# Tuning a nanobody against sporulation protein YabP

The target is sporulation protein YabP, from Bacillota.

Target sequence: MNDDLANLGQNIILEDRSKLSISGVEQVDNFNENTISLGTVRGGITIKGEDLNISKLNLEDGNVIIDGTINSITYINKEATGGKGGGFLGKMFK

Starting nanobody, numbered sequentially along the chain: QVQLVESGGGLVQAGGSLRLSCAASGSISSKATMGWYRQAPGKQRELVAAITSSGRTLYADSVKGRFTLSRDNAKNTVYLQMNSLKPEDTAVYYCNVLSSSEYWGQGTQVTVSS

The two are predicted to dock like this:
């Protein structure tokens, strides 16, 4: 199940700042008109906006379509010590 | 083809309860996520609650703790138990198959008076 979602990667497609399609979604943590929080194969995603609504939800295929005015899309990253691309600099930011 | 029939709406005082039913007929995948949307006058239709084929539920923040969604896979029916109703819950409630979003019933009116 998770292998198929992870192997397909993740796409985020935002059309006209008003229709947001996200693949690789494993769960919906919470949602309201201003905030939608998702668990995905690439980490958590928080969407902020206005008049947000989930117009399509297929957790078997991992696809979500969100309508509304999109203000931001933010990934929730790992703690600094576990971050990718950190190397020497990653260790300095503890 | 899929047909969705909503029932159970009505007029209720604030603090009251209603139970909505959605009977689905036709070919629906056993893996389909089903749920309820609502639309108040002058507003867009919004997702209220959804239930996966395995029984996992999710709820809009505005209804968490007050609404409970369940499904009877043998009857191909989902139920929305609405408790502690508020005037803000007044809307036409629509059942839908969220994985396709192509089939809408006529909806059932819920009116919550103060």
């Amino acid at each position: 199940m998770n292998d198929d979602l992870a192997n397909l990667g993740q796409n985020i497609i935002l059309e006209d700042r008003s229709k947001l399609s996200i693949s690789g979604v494993e769960q919906v943590d919470n949602f309201n008109e201003n905030t939608i929080s998702l668990g995905t194969v690439r980490g958590g995603i928080t969407i902020k906006g206005e008049d947000l609504n989930i117009s399509k939800l297929n957790l078997e295929d991992g696809n979500v379509i969100i309508d509304g005015t999109i203000n931001s899309i933010t990934y929730i990253n790992k703690e600094a010590t576990g971050g990718k691309g950190g190397g020497f600099l990653g260790k300095m930011f503890k | 083809q899929v047909q969705l029939v909503e029932s159970g709406g009505g007029l209720v005082q604030a603090g009251g309860s209603l139970r909505l039913s959605c009977a689905a007929s036709g070919s629906i995948s056993s893996k389909a996520t089903m749920g309820w949307y609502r639309q108040a006058p002058g507003k867009q239709r919004e997702l209220v609650a959804a239930i996966t084929s395995s029984g996992r539920t999710l709820y809009a923040d505005s209804v968490k703790g007050r609404f409970t969604l369940s499904r009877d896979n043998a009857k191909n029916t989902v139920y929305l138990q609405m408790n502690s109703l508020k005037p803000e819950d007044t809307a036409v409630y629509y059942c839908n198959v969220l994985s396709s979003s192509e089939y809408w019933g006529q909806g059932t009116q819920v009116t919550v008076s103060s």

All structures and changes in binding here are computed, not measured.

## Trial 1: L98K and S99R

What do two positive charges do in the binder's CDR3?

Result: The pair is predicted to impair binding severely. In the starting design, our first reference, L98 packs against target L57 and shares a backbone hydrogen bond with it, while S99 touches target N58. The variant cannot be placed reliably. Repulsion from target K56 is conceivable, but neither substitution can be singled out.

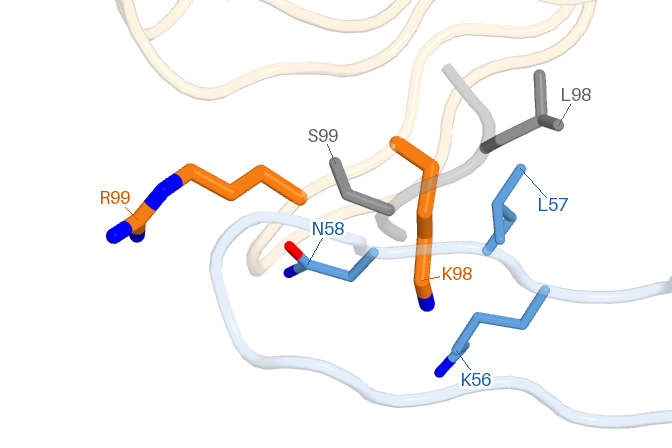
L98K and S99R, laid onto the earlier pose near target K56, L57 and N58, with old side chains gray, new ones orange and target residues blue. These views use one predicted model apiece and draw its polar contacts as dashes; only those that persist from model to model count as bonds in the text.

## Trial 2: L98F

How does an aromatic ring fare at the same position?

Result: L98F is far inferior by the score. Leucine's contacts with target L57 give way to an uncertain pose. Phenylalanine is also hydrophobic, so its rigid bulk may be the problem.

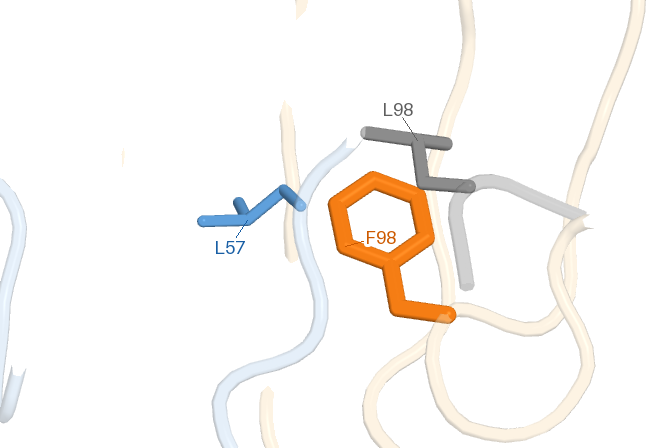
L98F beside target L57.

## Trial 3: L98Y and S101Y

What happens with two tyrosines in CDR3?

Result: They are predicted to impair binding greatly. The reference has L98 against target L57 and S101 hydrogen-bonded to the backbone of target S55; the variant has no dependable pose. This echoes L98F, though S101Y may contribute.

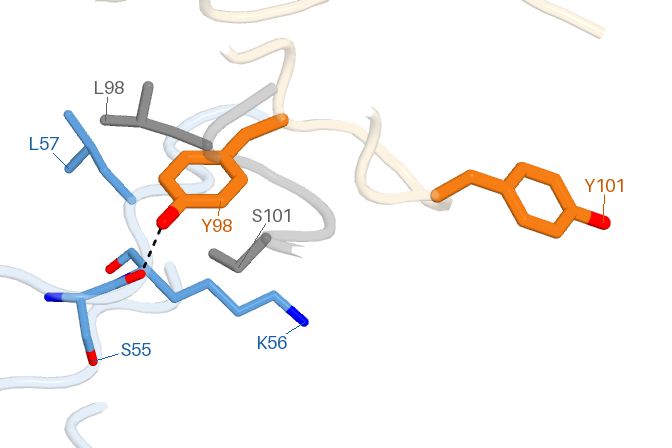
L98Y and S101Y with target S55, K56 and L57.

## Trial 4: T52S

Does removing a methyl group in CDR2 matter?

Result: T52S is predicted to improve binding and becomes the reference. Threonine only grazes target L59, whereas serine packs against it. Binder T33 gains packing on target L57 and a hydrogen bond to the L59 backbone, and binder S53 now bonds to target E60. The smaller side chain may let both loops settle closer.

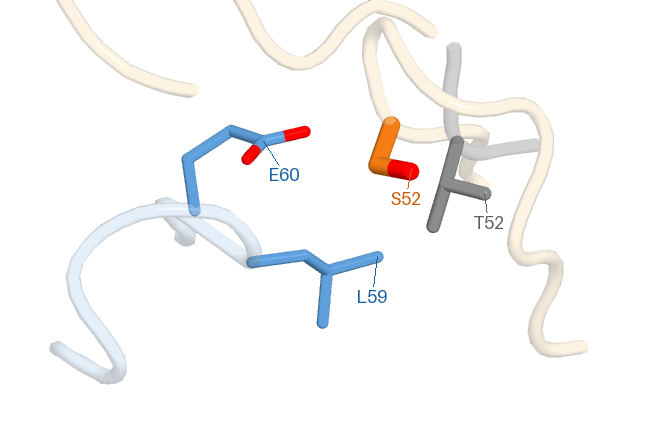
T52S near target L59 and E60.

## Trial 5: T33S and L98V

What comes of trimming side chains in both CDR1 and CDR3?

Result: The variant is much inferior by the score. Both original residues pack on target L57, and both bond to the target's backbone. Shortening them may remove support along that stretch, but without a trustworthy pose this is conjecture.

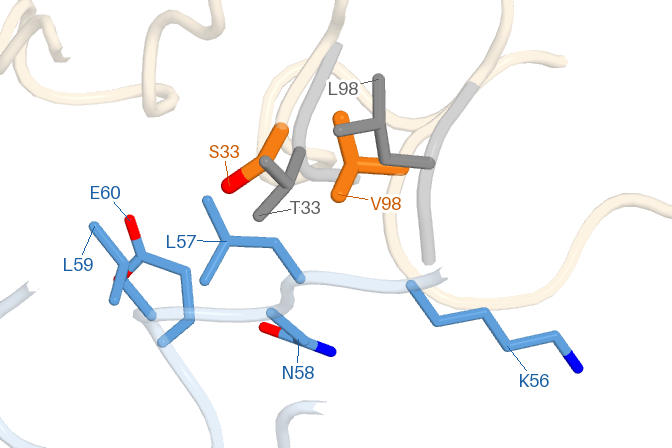
T33S and L98V along target residues K56 to E60.

## Trial 6: R56M

Can methionine stand in for an arginine in CDR2?

Result: R56M is predicted to impair binding. Arginine hydrogen-bonds to the backbone of target E26, while methionine merely brushes E26 and target L59. It keeps much of the length but has no side-chain hydrogen-bond donor, which probably explains the loss.

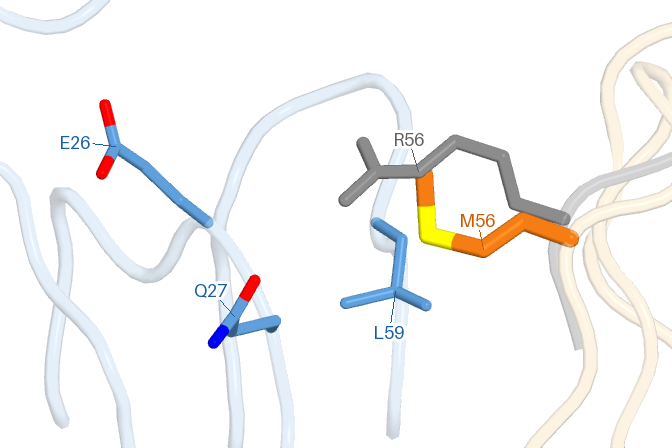
R56M with target E26, Q27 and L59.

## Trial 7: L58F

What does a larger hydrophobic residue do further along CDR2?

Result: L58F is inferior by the score. Leucine packs against target V28, F31, L57 and L59. Phenylalanine keeps V28 and L59 and adds Q27, but gives up F31 and L57. Binder Y37 and D61 also lose hydrogen bonds to the backbones of target S55 and F31, respectively, suggesting that the ring nudges the framework out of position.

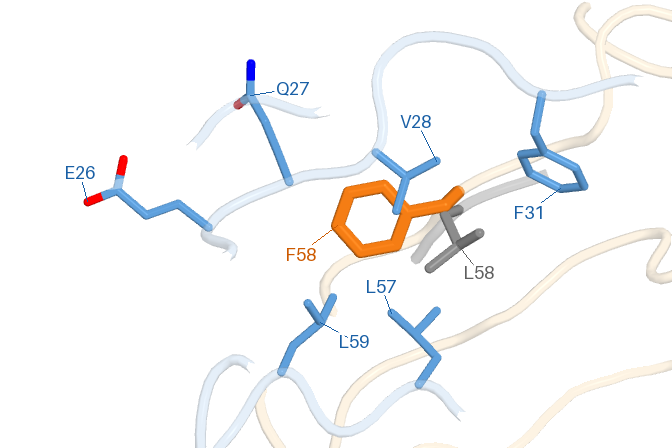
L58F among target residues including V28, F31, L57 and L59.

## Trial 8: A50M and R56Q

How does CDR2 respond to a longer residue at 50 and a neutral one at 56?

Result: A large impairment of binding is predicted. In the reference, A50 lightly touches target L57 and R56 bonds to the backbone of target E26. No reliable pose emerges for the variant. Crowding by methionine, glutamine's shorter reach, or both could be responsible.

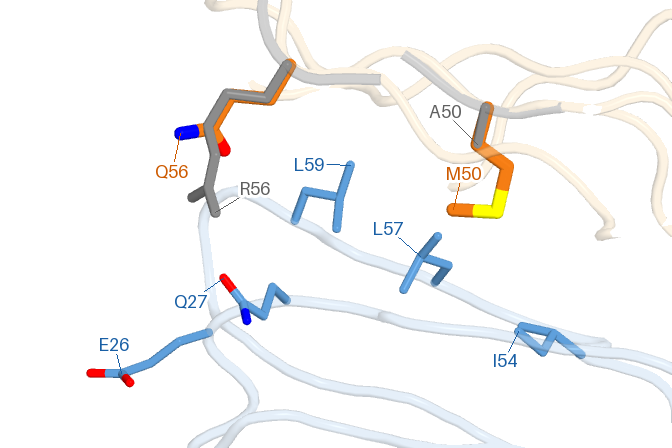
R56Q and A50M laid onto the earlier pose, near target E26, Q27, I54, L57 and L59.

## Trial 9: R56H

What about histidine in place of that arginine?

Result: By the score, R56H is far inferior. The bond to target E26 disappears, and histidine finds no lasting contact. Binder T33 loses its packing on target L57 and its bond to the L59 backbone, and binder D61 leaves target N30. Position 56 seems to need both length and a hydrogen-bond donor.

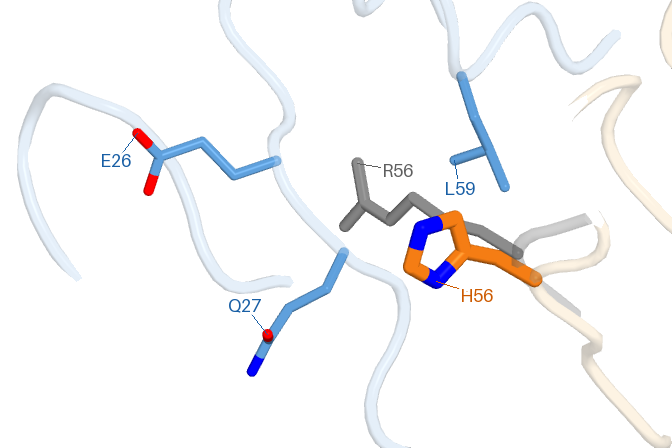
R56H with target E26, Q27 and L59.

## Trial 10: L98Q

How does a neutral, polar side chain fare at 98 in CDR3?

Result: L98Q is predicted to improve binding and is carried forward. Glutamine trades leucine's contacts with target L57 for packing on K56 and N58, and binder S99 gains a backbone hydrogen bond to N58. A flexible amide plausibly suits these polar neighbours. The gain comes although binder T33 loses its packing on target L57 and binder Y37 its bonds to the backbone of target I54 and S55.

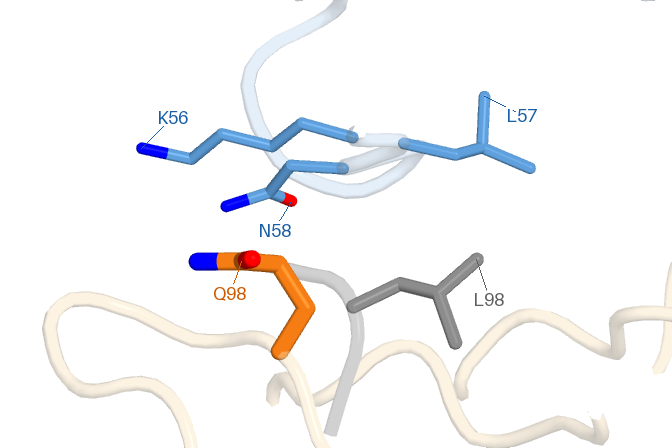
L98Q with target K56, L57 and N58, the old binder laid onto the new pose.

## Trial 11: Q98N

What if that amide is one carbon shorter?

Result: Q98N is inferior by the score. Asparagine hydrogen-bonds to target N58 and the L57 backbone, but no longer packs on K56. Binder T33 and L58 both lose their packing on target L59, which may outweigh the new bonds.

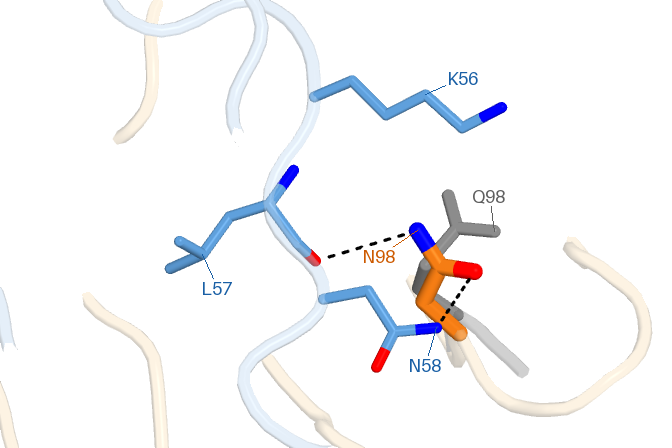
Q98N beside target K56, L57 and N58.

## Trial 12: T33H and Y59K

What follows from a histidine in CDR1 and a lysine in CDR2?

Result: Together they are predicted to impair binding sharply, and the pose becomes uncertain. T33 in the reference packs on target L59 and hydrogen-bonds to its backbone and to E60, while binder Y59 only skims target F31. Position 33 has more to lose, but the two effects cannot be separated.

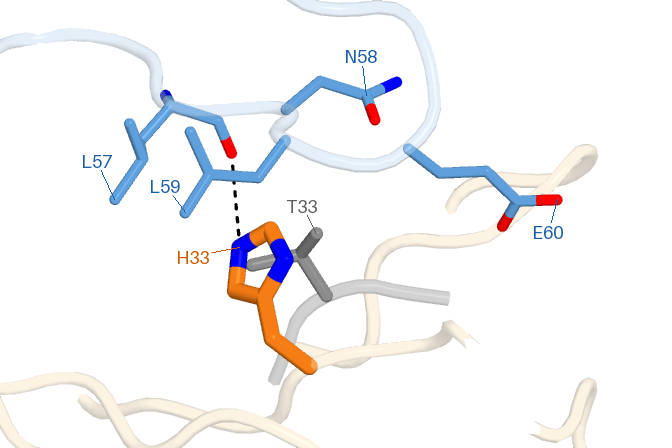
T33H along target L57, N58, L59 and E60.

## Trial 13: T33W

How does tryptophan alone do at this CDR1 position?

Result: T33W is greatly inferior by the score, with no credible pose. The large indole probably cannot fit where threonine's small hydroxyl-bearing side chain meets target L59 and E60.

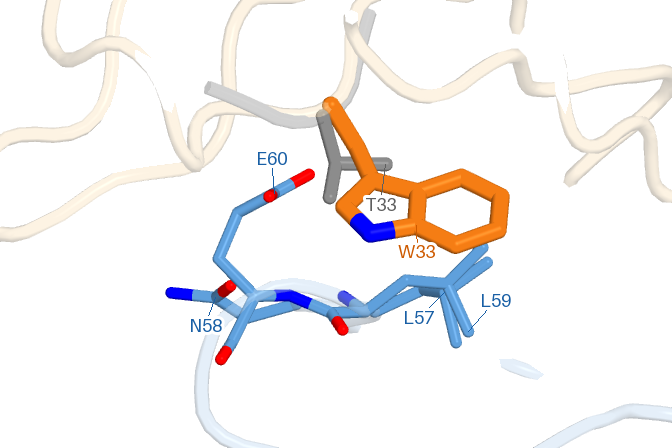
T33W laid onto the earlier pose, by target residues L57 to E60.

## Trial 14: K31R and T33S

What do two conservative substitutions in CDR1 do?

Result: They are predicted to impair binding heavily. Binder K31 packs on target E60, which arginine hardly reaches. S33 touches target L59 and E60 but lacks threonine's hydrogen bonds. Binder Q98 also loses target K56, and binder S99 its bond to N58. Similar chemistry apparently need not preserve geometry, though either substitution could be the cause.

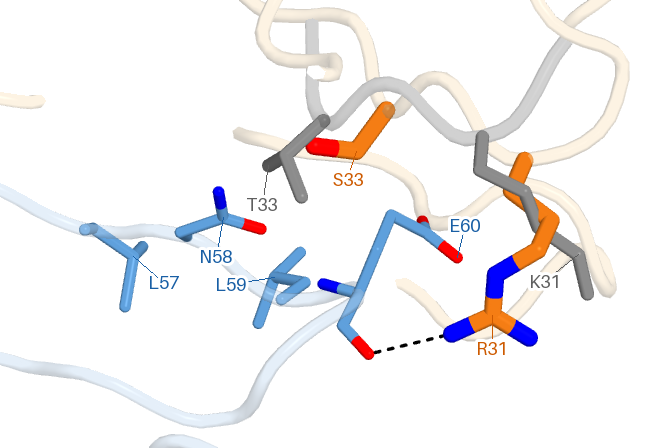
T33S and K31R with target residues L57 to E60.

## Trial 15: S99D

What does a negative charge do at 99 in CDR3?

Result: S99D is predicted to impair binding. Serine's backbone hydrogen bond to target N58 is replaced by a faint contact. Aspartate has the same backbone atoms, so its side chain presumably shifts the loop.

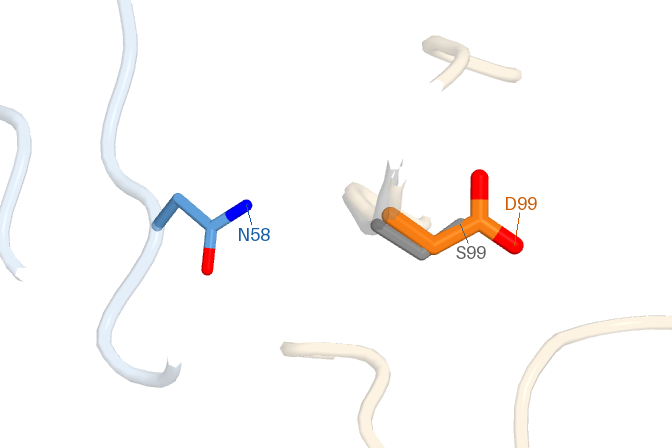
S99D beside target N58.

## Trial 16: Y59V

Does swapping this CDR2 tyrosine for valine make a difference?

Result: Y59V is about level by the score, so the reference keeps tyrosine. Both residues only graze target F31, suggesting the ring adds little. Elsewhere, binder R56 gains packing on target Q27 while binder L58 loses it on target L59.

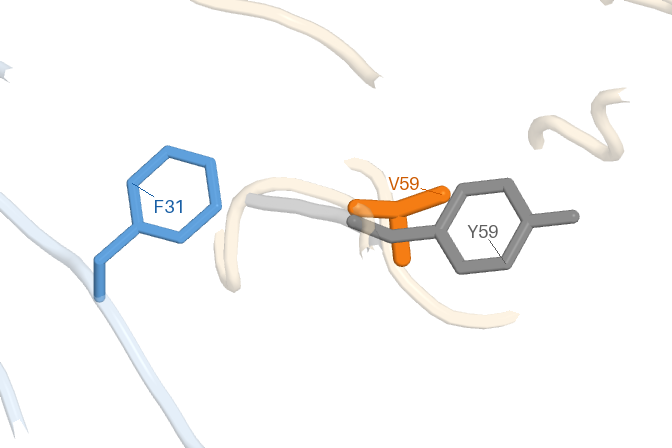
Y59V near target F31.

## Trial 17: E102G

What happens when CDR3 loses its glutamate side chain?

Result: E102G is inferior by the score. Glutamate makes only a light contact with target K56, glycine makes no consistent one, and binder S99 loses its bond to target N58. Glycine may loosen the loop, or remove a useful attraction to the lysine.

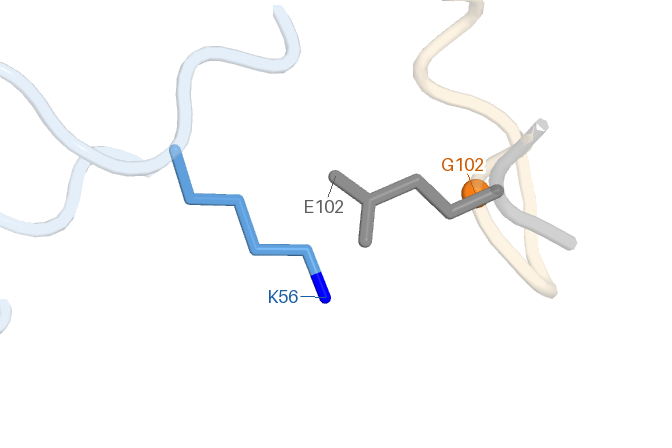
E102G near target K56.

## Trial 18: L58A and Q98N

How does asparagine at 98 fare alongside alanine at 58 in CDR2?

Result: The pair is predicted to improve binding and becomes the reference. Alanine keeps only target V28 of leucine's packing partners, and binder T33 stops packing on target L59. N98 gives up target K56 but bonds to the L57 backbone and still packs on N58.

Since Q98N alone is inferior, L58A makes the difference in this background; its effect without N98 is untested. The lost packing does not explain the gain, though a smaller side chain may ease crowding.

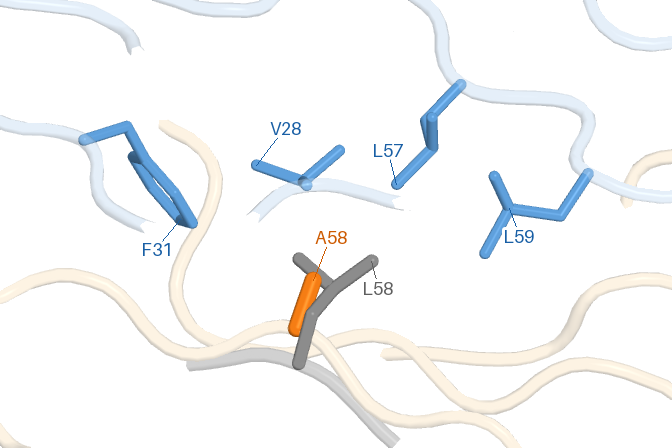
L58A with target V28, F31, L57 and L59.

## The resulting design

The best design carries T52S, L58A and L98N relative to the start. It is far superior to the start by the score, and its interface is modelled with confidence.

Final sequence: QVQLVESGGGLVQAGGSLRLSCAASGSISSKATMGWYRQAPGKQRELVAAISSSGRTAYADSVKGRFTLSRDNAKNTVYLQMNSLKPEDTAVYYCNVNSSSEYWGQGTQVTVSS

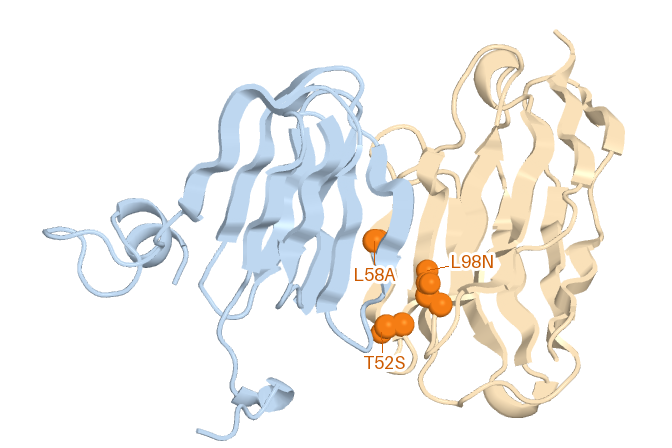
The whole final complex, with the target pale blue, the binder pale orange and side chains that differ from the start as orange spheres.

## What YabP wants from a binder

The predictions favor hydrogen bonds along target residues N53 to E60, many of them to backbone. In the binder, threonine at 33 bonds to target L59 and E60, serine at 53 bonds to E60, and a small serine at 52 packs on L59. CDR3 does best with a neutral amide at 98 and serine at 99, beside target L57 and N58, and with E102 retained.

Around target E26 to N32, the predictions favor a long arginine at 56 to reach the E26 backbone, and alanine at 58 against V28 when 98 is asparagine. The binder's framework, never varied here, supplies much of the rest: L47 and A60 pack on target F31, D61 bonds to F31 and N32, K64 to D29, Y37 to S55, and R45 and L47 to N53.

They disfavor aromatic bulk at binder positions 33, 58 and 98, aspartate at 99, and every tested replacement of R56. Position 59 tolerates valine. Combinations deserve their own test, since a substitution predicted to impair binding alone can belong to the best design.